Designing a minibinder against a cupin domain protein from Gimesia

The binder covers a surface of this Gimesia cupin domain protein that is built almost entirely of beta strands, where aromatic and aliphatic side chains lie among polar and charged ones.

Target sequence: MTDEPEPLKDASHLYEVERTEYHAQRPGFRIIELQISPTQNVPWHFHSQIQDTFYVIEGVLKIYLQDPQEEITLNAGETYSVQPRRPHLVTNAATSSTTFLVLQGIGEYDFVPLNEEAH

The starting binder, 94 residues long: MSELEKKLKELAKNKPPIIIFPQKEDKDGDLPLIILYRDKDGKIRSFVPDEEISKEKLFEIIRDLLKDGYKVIFIDKDGNIYVLDPKNFKKKKR

Co-folded model of the target and the binder:
């Protein structure tokens, strides 16, 4: 039985951010600058083939992960890489906006939201 | 020291990281050499160097930046992303 979420090629409809800026966008690779408010997040998801590397420009990023469960706090200048197929939730732990880079690739981009049964 | 290296060291004074995309030689490798850096206001900026550099020279520049205490994010020809931190330099692959 298939009850896993469908992979998406575009996740812009699933969450809101204050600002997005692309520094590089090519087949299989992108560098994105995101700015999120204290109440915005990138919801639980994973990528089937690409690695995410986060770099915090300003603020505090808190990343929650599964497989295994982890919590990672990143201050400005700090980085963390999430391997393909590892579920993660990206939140702002500061009281003001957090700005960060996401380096993605190389590989086919997708966004696989988690469907956690009403959670 | 090359003009690119002088520029990179000057830009690195405004804090890390300097992100370097190696330009691939094959036709399907369309990752041009793009340098990302932080300006004085902390905004990420980018430029494409005017000069073409060899892979060997690029690695020499990266090594020099790390020795000077700058963090470098390097993306290899296969798209693997490496975070090279001076504090962990001896433990990190290029």

All structures and binding changes here are computed predictions, not measurements. Each step makes swaps in the parent, the best binder so far. Swapped residues always belong to the binder, and the partners they contact belong to the target.

Step 1. What does p.Ile19Glu/p.Arg38Ala/p.Gly79Glu do? From their strands, Ile19 grazes target Leu101, Arg38 hydrogen-bonds to the backbone of Ile57, and Gly79 brushes Gly105 and Ile106.

Result: Predicted affinity decreases sharply, and the parent stays. The variant cannot be placed reliably, but new charges near hydrophobic side chains and a lost hydrogen bond are plausible costs.

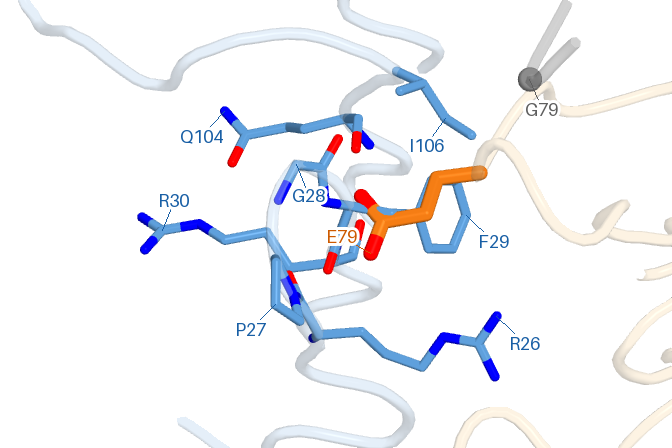
Binder swap p.Gly79Glu on the parent's pose near target Phe29 and Ile106, with the old residue gray, the new one orange and target residues blue. These views use one predicted model apiece and draw its polar contacts as dashes; the description keeps to bonds found in a majority of the models.

Step 2. How does p.Pro17Val/p.Leu31Phe fare? Both positions are in loops, with Pro17 against target Tyr55 and Leu31 against Phe29.

Result: It scores below the parent and is dropped. Its pose is uncertain. Both replacements are nonpolar, so shape or loop geometry may be the issue.

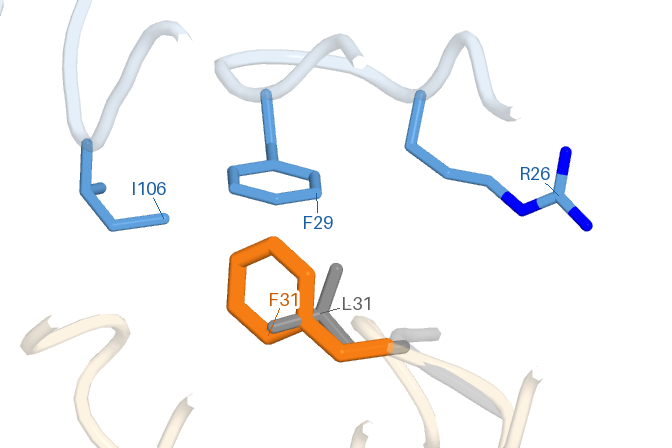
The p.Leu31Phe swap with target Arg26, Phe29 and Ile106.

Step 3. What follows from p.Leu31Gln/p.Arg38Lys? Leu31 rests on target Phe29, while Arg38 bonds to the Ile57 backbone.

Result: The modelled interaction gets weaker, with no dependable pose, and neither swap is kept. Glutamine is more polar than leucine, and lysine keeps arginine's charge without its hydrogen-bonding geometry; either could matter.

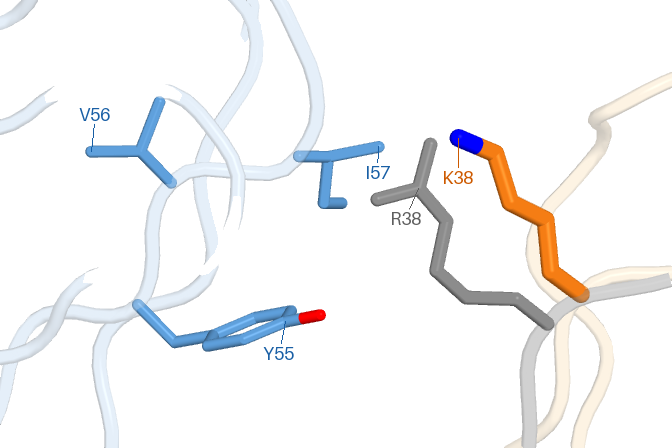
The p.Arg38Lys swap beside target Tyr55, Val56 and Ile57.

Step 4. What about p.Pro17Ala/p.Ile75Val? Pro17 meets target Tyr55, and Ile75, in strand 4, lies against Phe29 and Leu103.

Result: This variant is predicted to bind far worse and is set aside. Its contacts are unresolved, though smaller side chains might leave gaps over these hydrophobic residues.

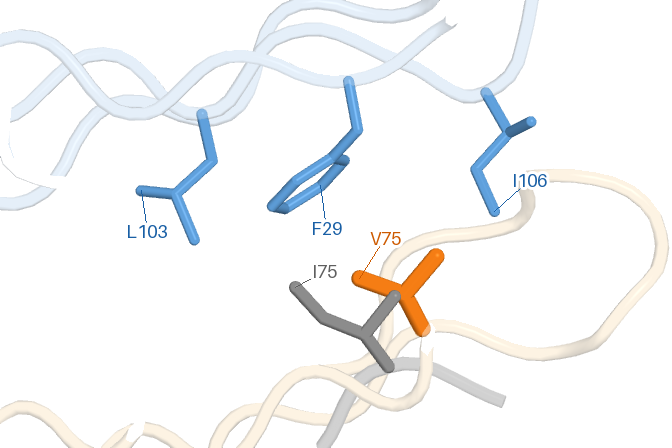
The p.Ile75Val swap with target Phe29, Leu103 and Ile106.

Step 5. How does p.Leu36Glu/p.Arg38Gln/p.Lys71Arg compare? Leu36, in strand 2, contacts target His23 and Ile31. Arg38 and strand 4's Lys71 hydrogen-bond to the target backbone at Ile57 and Gly77, respectively.

Result: The combination is computed to be strongly unfavorable, so the parent stands. No clear pose emerges. Burying glutamate against target Ile31 could be costly, but its effect is not isolated.

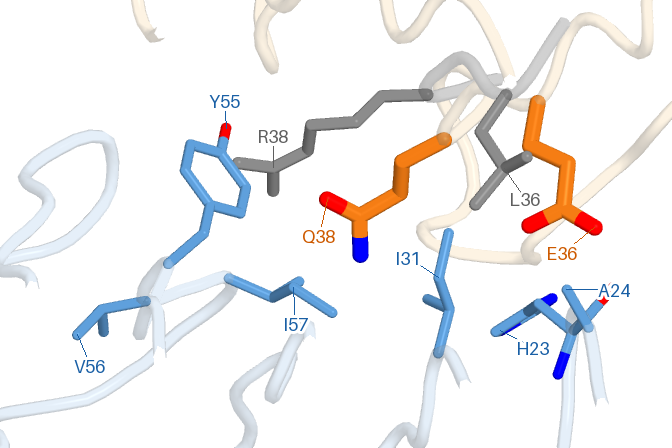
The p.Leu36Glu/p.Arg38Gln swaps on the parent's pose, with target His23, Ile31 and Ile57.

Step 6. What happens with p.Leu31Asp/p.Ile44Arg? Leu31 touches target Phe29, and Ile44, in strand 3, sits against His23 and Ile57.

Result: The pair scores far below the parent and is discarded. Its placement is doubtful. Charged groups give up water reluctantly, which probably makes them poor substitutes in nonpolar packing.

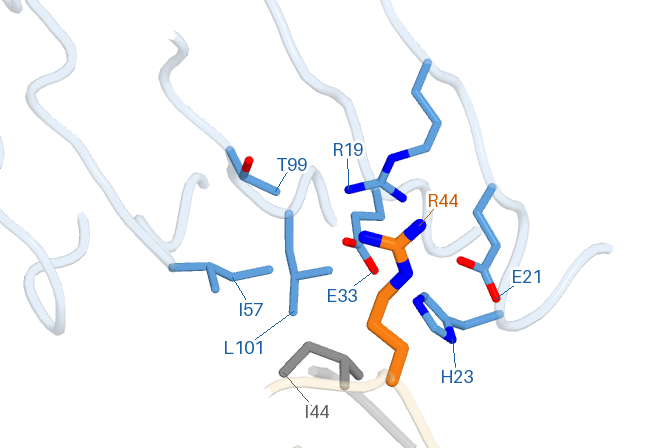
The p.Ile44Arg swap on the parent's pose, near target His23, Glu33 and Ile57.

Step 7. Where does p.Pro17Ala/p.Lys43Arg/p.Ile75Leu lead? Pro17 contacts target Tyr55, Lys43 in strand 3 forms a salt bridge with Glu21, and Ile75 meets Phe29 and Leu103.

Result: Predicted affinity decreases, and the parent is retained. Charge is conserved, so altered shape may be responsible, but there is no trustworthy pose to check.

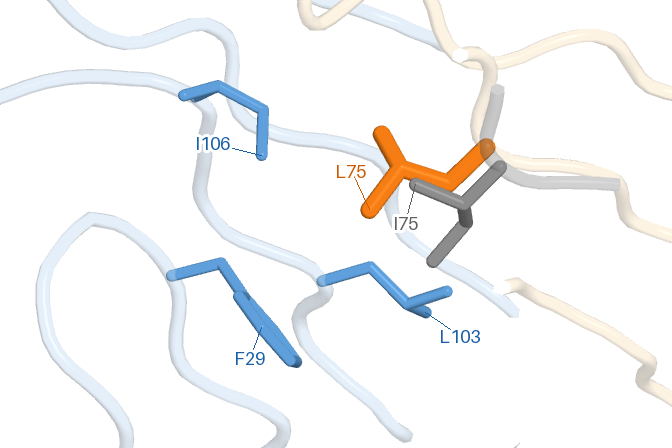
The p.Ile75Leu swap among target Phe29, Leu103 and Ile106.

Step 8. What is the effect of p.Pro17Ala/p.Lys71Asn? Pro17 leans on target Tyr55, and Lys71 reaches the Gly77 backbone.

Result: The modelled interaction gets much weaker, and both swaps are dropped. The geometry is uncertain, though asparagine may be too short to make lysine's hydrogen bond.

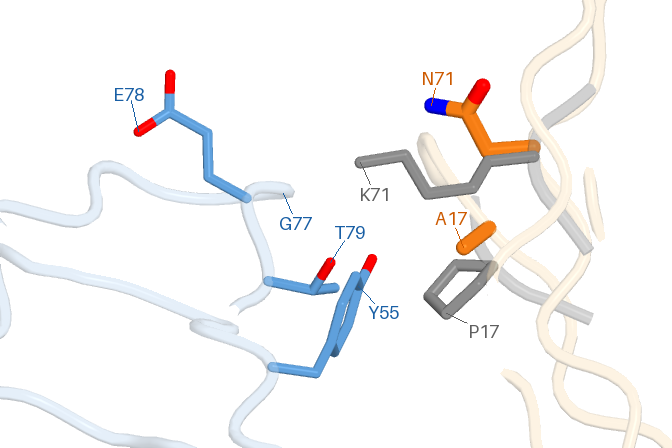
The p.Pro17Ala/p.Lys71Asn swaps with target Tyr55 and Gly77.

Step 9. How does p.Ile44Ala/p.Lys71Arg turn out? Ile44 covers target His23 and Ile57, while Lys71 bonds to Gly77.

Result: It is predicted to bind far worse, lacks a reliable pose and is not kept. Alanine may leave a hollow where isoleucine sat, although the arginine could also contribute.

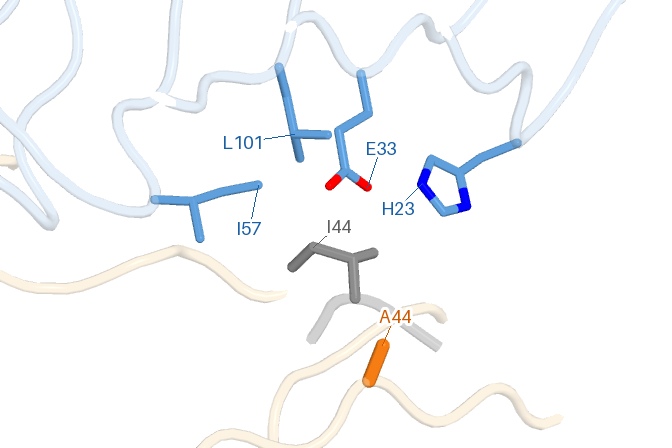
The p.Ile44Ala swap on the parent's pose, beside target His23 and Ile57.

Step 10. What comes of p.Pro17Ala/p.Ile81Pro? Pro17 touches target Tyr55, and Ile81, in strand 5, contacts Thr53 and Leu103.

Result: The change is computed to be unfavorable, leaving the parent in place. Contacts cannot be assigned, but proline lacks a backbone NH and may disturb the strand.

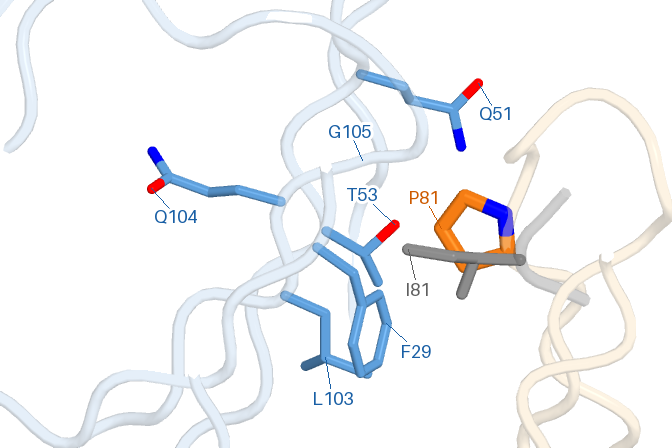
The p.Ile81Pro swap near target Thr53 and Leu103.

Step 11. What does p.Leu31Val/p.Ile73Val change? Leu31 lies on target Phe29, and Ile73, in strand 4, on Tyr55.

Result: Predicted affinity is essentially unchanged, and the parent stays. Val73 still meets target Tyr55, whereas Val31 has no lasting partner. This suggests that the Leu31 contact is dispensable and that position 73 tolerates a smaller branched side chain.

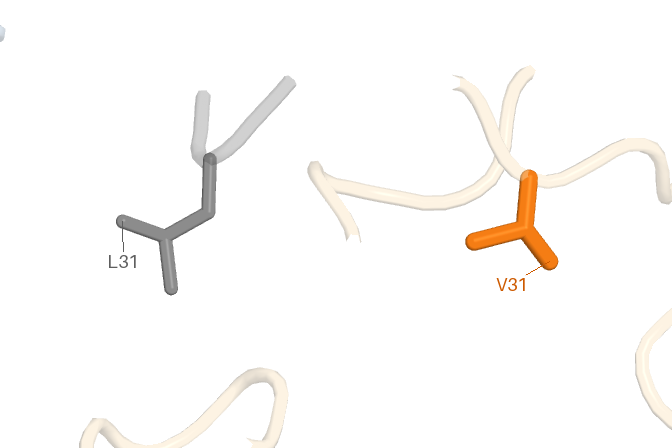
The p.Leu31Val swap with the parent laid onto the new pose, and no target residue near enough to draw.

Step 12. What about p.Ile19Val/p.Asp78Glu? Ile19, in strand 1, only skims target Leu101, as the loop residue Asp78 does Ile106.

Result: The variant scores below the parent and is dropped. It has no convincing pose, and such faint original contacts do not explain the loss.

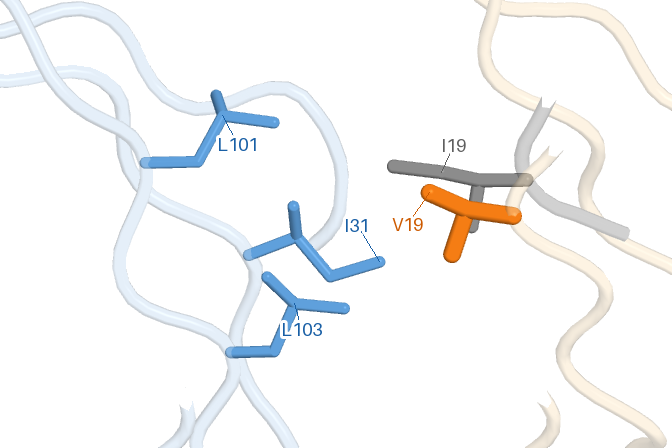
The p.Ile19Val swap with target Ile31, Leu101 and Leu103.

Step 13. How does p.Ile44Arg/p.Asp78Tyr fare? Ile44 nestles against target His23 and Ile57, and Asp78 grazes Ile106.

Result: Predicted affinity decreases steeply, the pose is unsettled, and the parent remains. Every variant replacing Ile44 has scored far lower, which suggests its packing matters, though it is never changed alone.

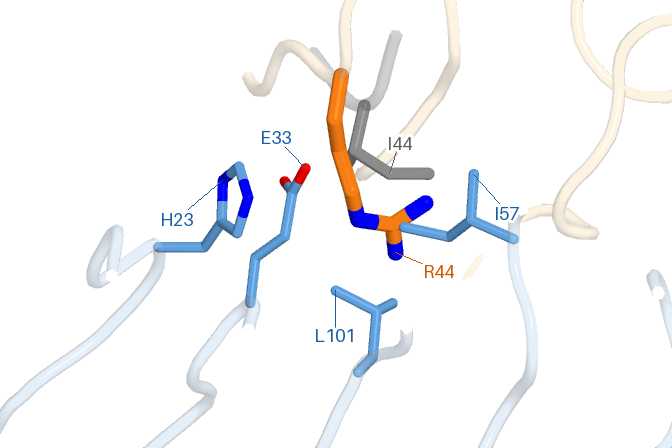
The p.Ile44Arg swap on the parent's pose, with target His23, Ile57 and Leu101.

Step 14. What follows from p.Lys71Glu/p.Ile75Leu/p.Ile81Met? Lys71 bonds to target Gly77, Ile75 contacts Phe29 and Leu103, and Ile81 contacts Thr53 and Leu103.

Result: The design is predicted to bind worse and is set aside, its placement unclear. Glutamate cannot donate lysine's hydrogen bond, and the reshaped nonpolar side chains may fit less well.

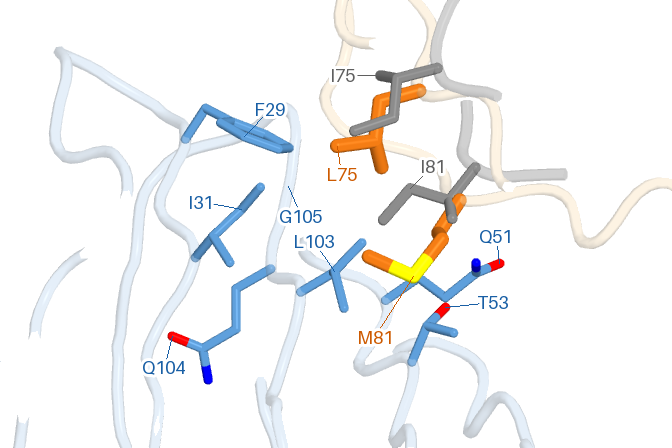
The p.Ile75Leu/p.Ile81Met swaps on the parent's pose, near target Phe29, Thr53 and Leu103.

Step 15. What happens with p.Pro22Arg/p.Val48Glu? Neither Pro22, in strand 1, nor Val48, in a loop, touches the target consistently.

Result: The modelled interaction gets stronger, and this variant becomes the parent. The pose shifts, with Arg22 lying against target Phe29 despite the like charge of target Arg26 nearby. Glu48 has no stable partner. Binder Pro16 now meets Ala76, Ile73 reaches Leu103, and the Pro17 backbone hydrogen-bonds to Tyr55. The added packing may outweigh the repulsion, but neither swap can be credited alone.

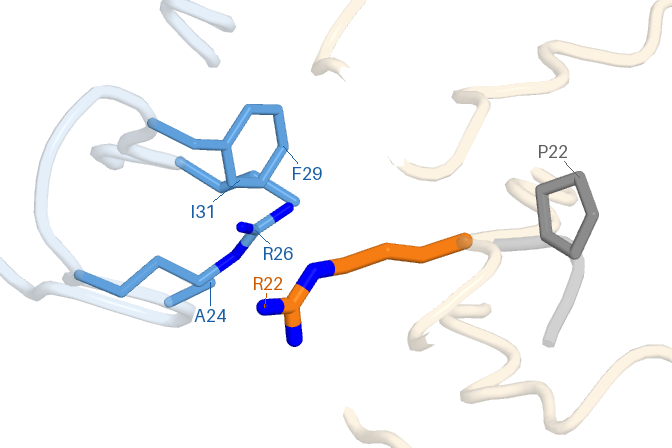
The p.Pro22Arg swap near target Arg26 and Phe29, with the earlier binder laid onto the new pose.

Step 16. How does p.Ile18Asp/p.Lys24Phe/p.Ile81Val compare? In this parent, strand 1's Ile18 rests on target Tyr55, the loop residue Lys24 has no regular contact, and Ile81 meets Leu103.

Result: It scores above the parent, and all three swaps carry forward. Asp18 both touches and hydrogen-bonds to target Tyr55, Phe24 lies against Arg26 and Phe29, and Val81 contacts Thr53. A carboxylate suits a tyrosine hydroxyl, and an aromatic ring suits flat arginine and phenylalanine groups, so either may help.

The pose shifts again. Binder Arg22 gains target Ile31 and is no longer close to Arg26, binder Ile34 gains Phe29, and Arg38 recovers its bond to Ile57. The contact from Pro16 to Ala76 and the bond from Pro17 to Tyr55 disappear.

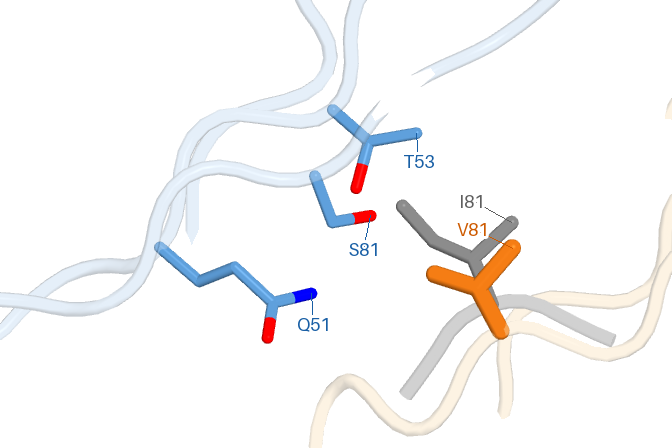
The p.Ile81Val swap with target Gln51, Thr53 and Ser81, the earlier binder laid onto the new pose.

Step 17. What does p.Ile34Glu/p.Asp78Val do? Ile34, in strand 2, sits against target Phe29 and Ile31, while Asp78 now has no persistent contact.

Result: The pair is computed to be highly unfavorable and is discarded. No firm pose is available, but a charge facing this hydrophobic patch is a likely contributor.

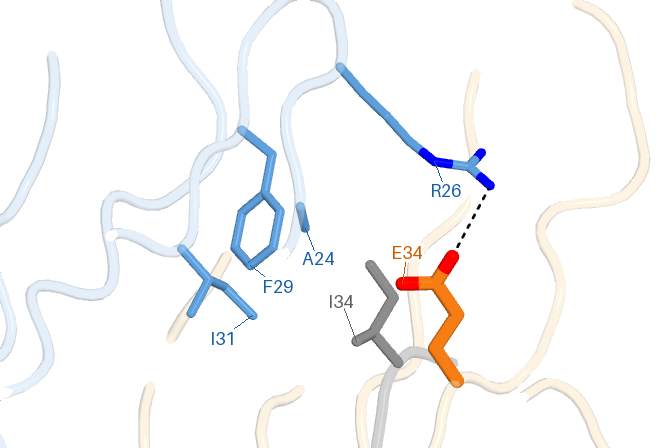
The p.Ile34Glu swap beside target Phe29 and Ile31.

Step 18. What comes of p.Lys71Arg/p.Pro86Lys? Lys71 hydrogen-bonds to the backbone of target Gly77, and Pro86, in helix 3, makes no sustained contact.

Result: Predicted affinity increases, and both swaps are kept. Arg71 preserves the hydrogen bond and also presses against Gly77, while Lys86 has no settled partner. Binder Arg22 gains target Leu103, and Val81 loses Thr53. Arginine's broad tip may suit the exposed backbone, but Lys86 could act indirectly. Arg71 also appears in the large losses of steps 5 and 9, where the accompanying swaps or the different parent may account for the contrast.

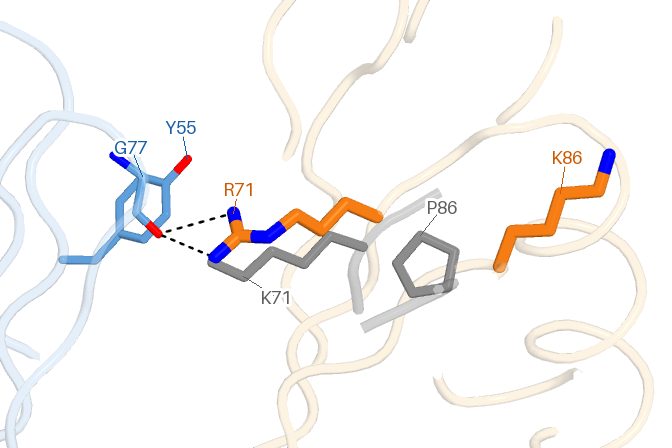
The p.Lys71Arg/p.Pro86Lys swaps with target Tyr55 and Gly77.

The best design combines steps 15, 16 and 18, giving p.Ile18Asp/p.Pro22Arg/p.Lys24Phe/p.Val48Glu/p.Lys71Arg/p.Ile81Val/p.Pro86Lys. It is predicted to bind far better than the start, with a confidently modelled interface.

Final sequence: MSELEKKLKELAKNKPPDIIFRQFEDKDGDLPLIILYRDKDGKIRSFEPDEEISKEKLFEIIRDLLKDGYRVIFIDKDGNVYVLDKKNFKKKKR

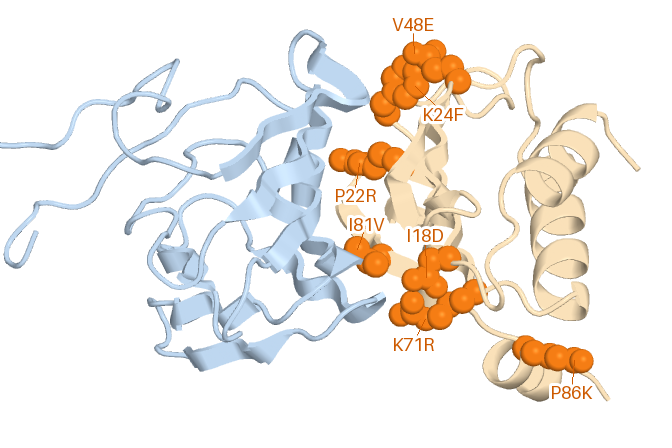
The whole final complex, with the target pale blue, the binder pale orange and side chains that differ from the start as orange spheres.

Against this target, the predictions favor a nonpolar core: binder Ile34, Leu36, Ile44 and Ile75 covering target His23, Phe29, Ile31, Ile57, Leu101 and Leu103. They favor extending it with a long side chain at 22, where arginine reaches target Phe29, Ile31 and Leu103 and bonds to the Gly105 backbone, and an aromatic ring at 24 against target Arg26 and Phe29. Target Tyr55 takes aliphatic packing from binder Ile20 and Ile73 and a hydrogen bond from Asp18.

Around that core, the favored design supplies polar partners. Binder Arg38 and Arg71 donate hydrogen bonds to the target backbone at Ile57 and Gly77, while Ser46 bonds to His23 and the Gly79 backbone to Gln51. Binder Glu48 forms a salt bridge with target Arg26, and Lys43 with Glu21, despite target Arg19 nearby.

Because the swaps come in groups, the cautions are inferences. The predictions argue against charges at binder positions 34, 36 and 44, smaller side chains at 44 and 75, proline at 81, and giving up the long hydrogen-bond donors at 38 and 71.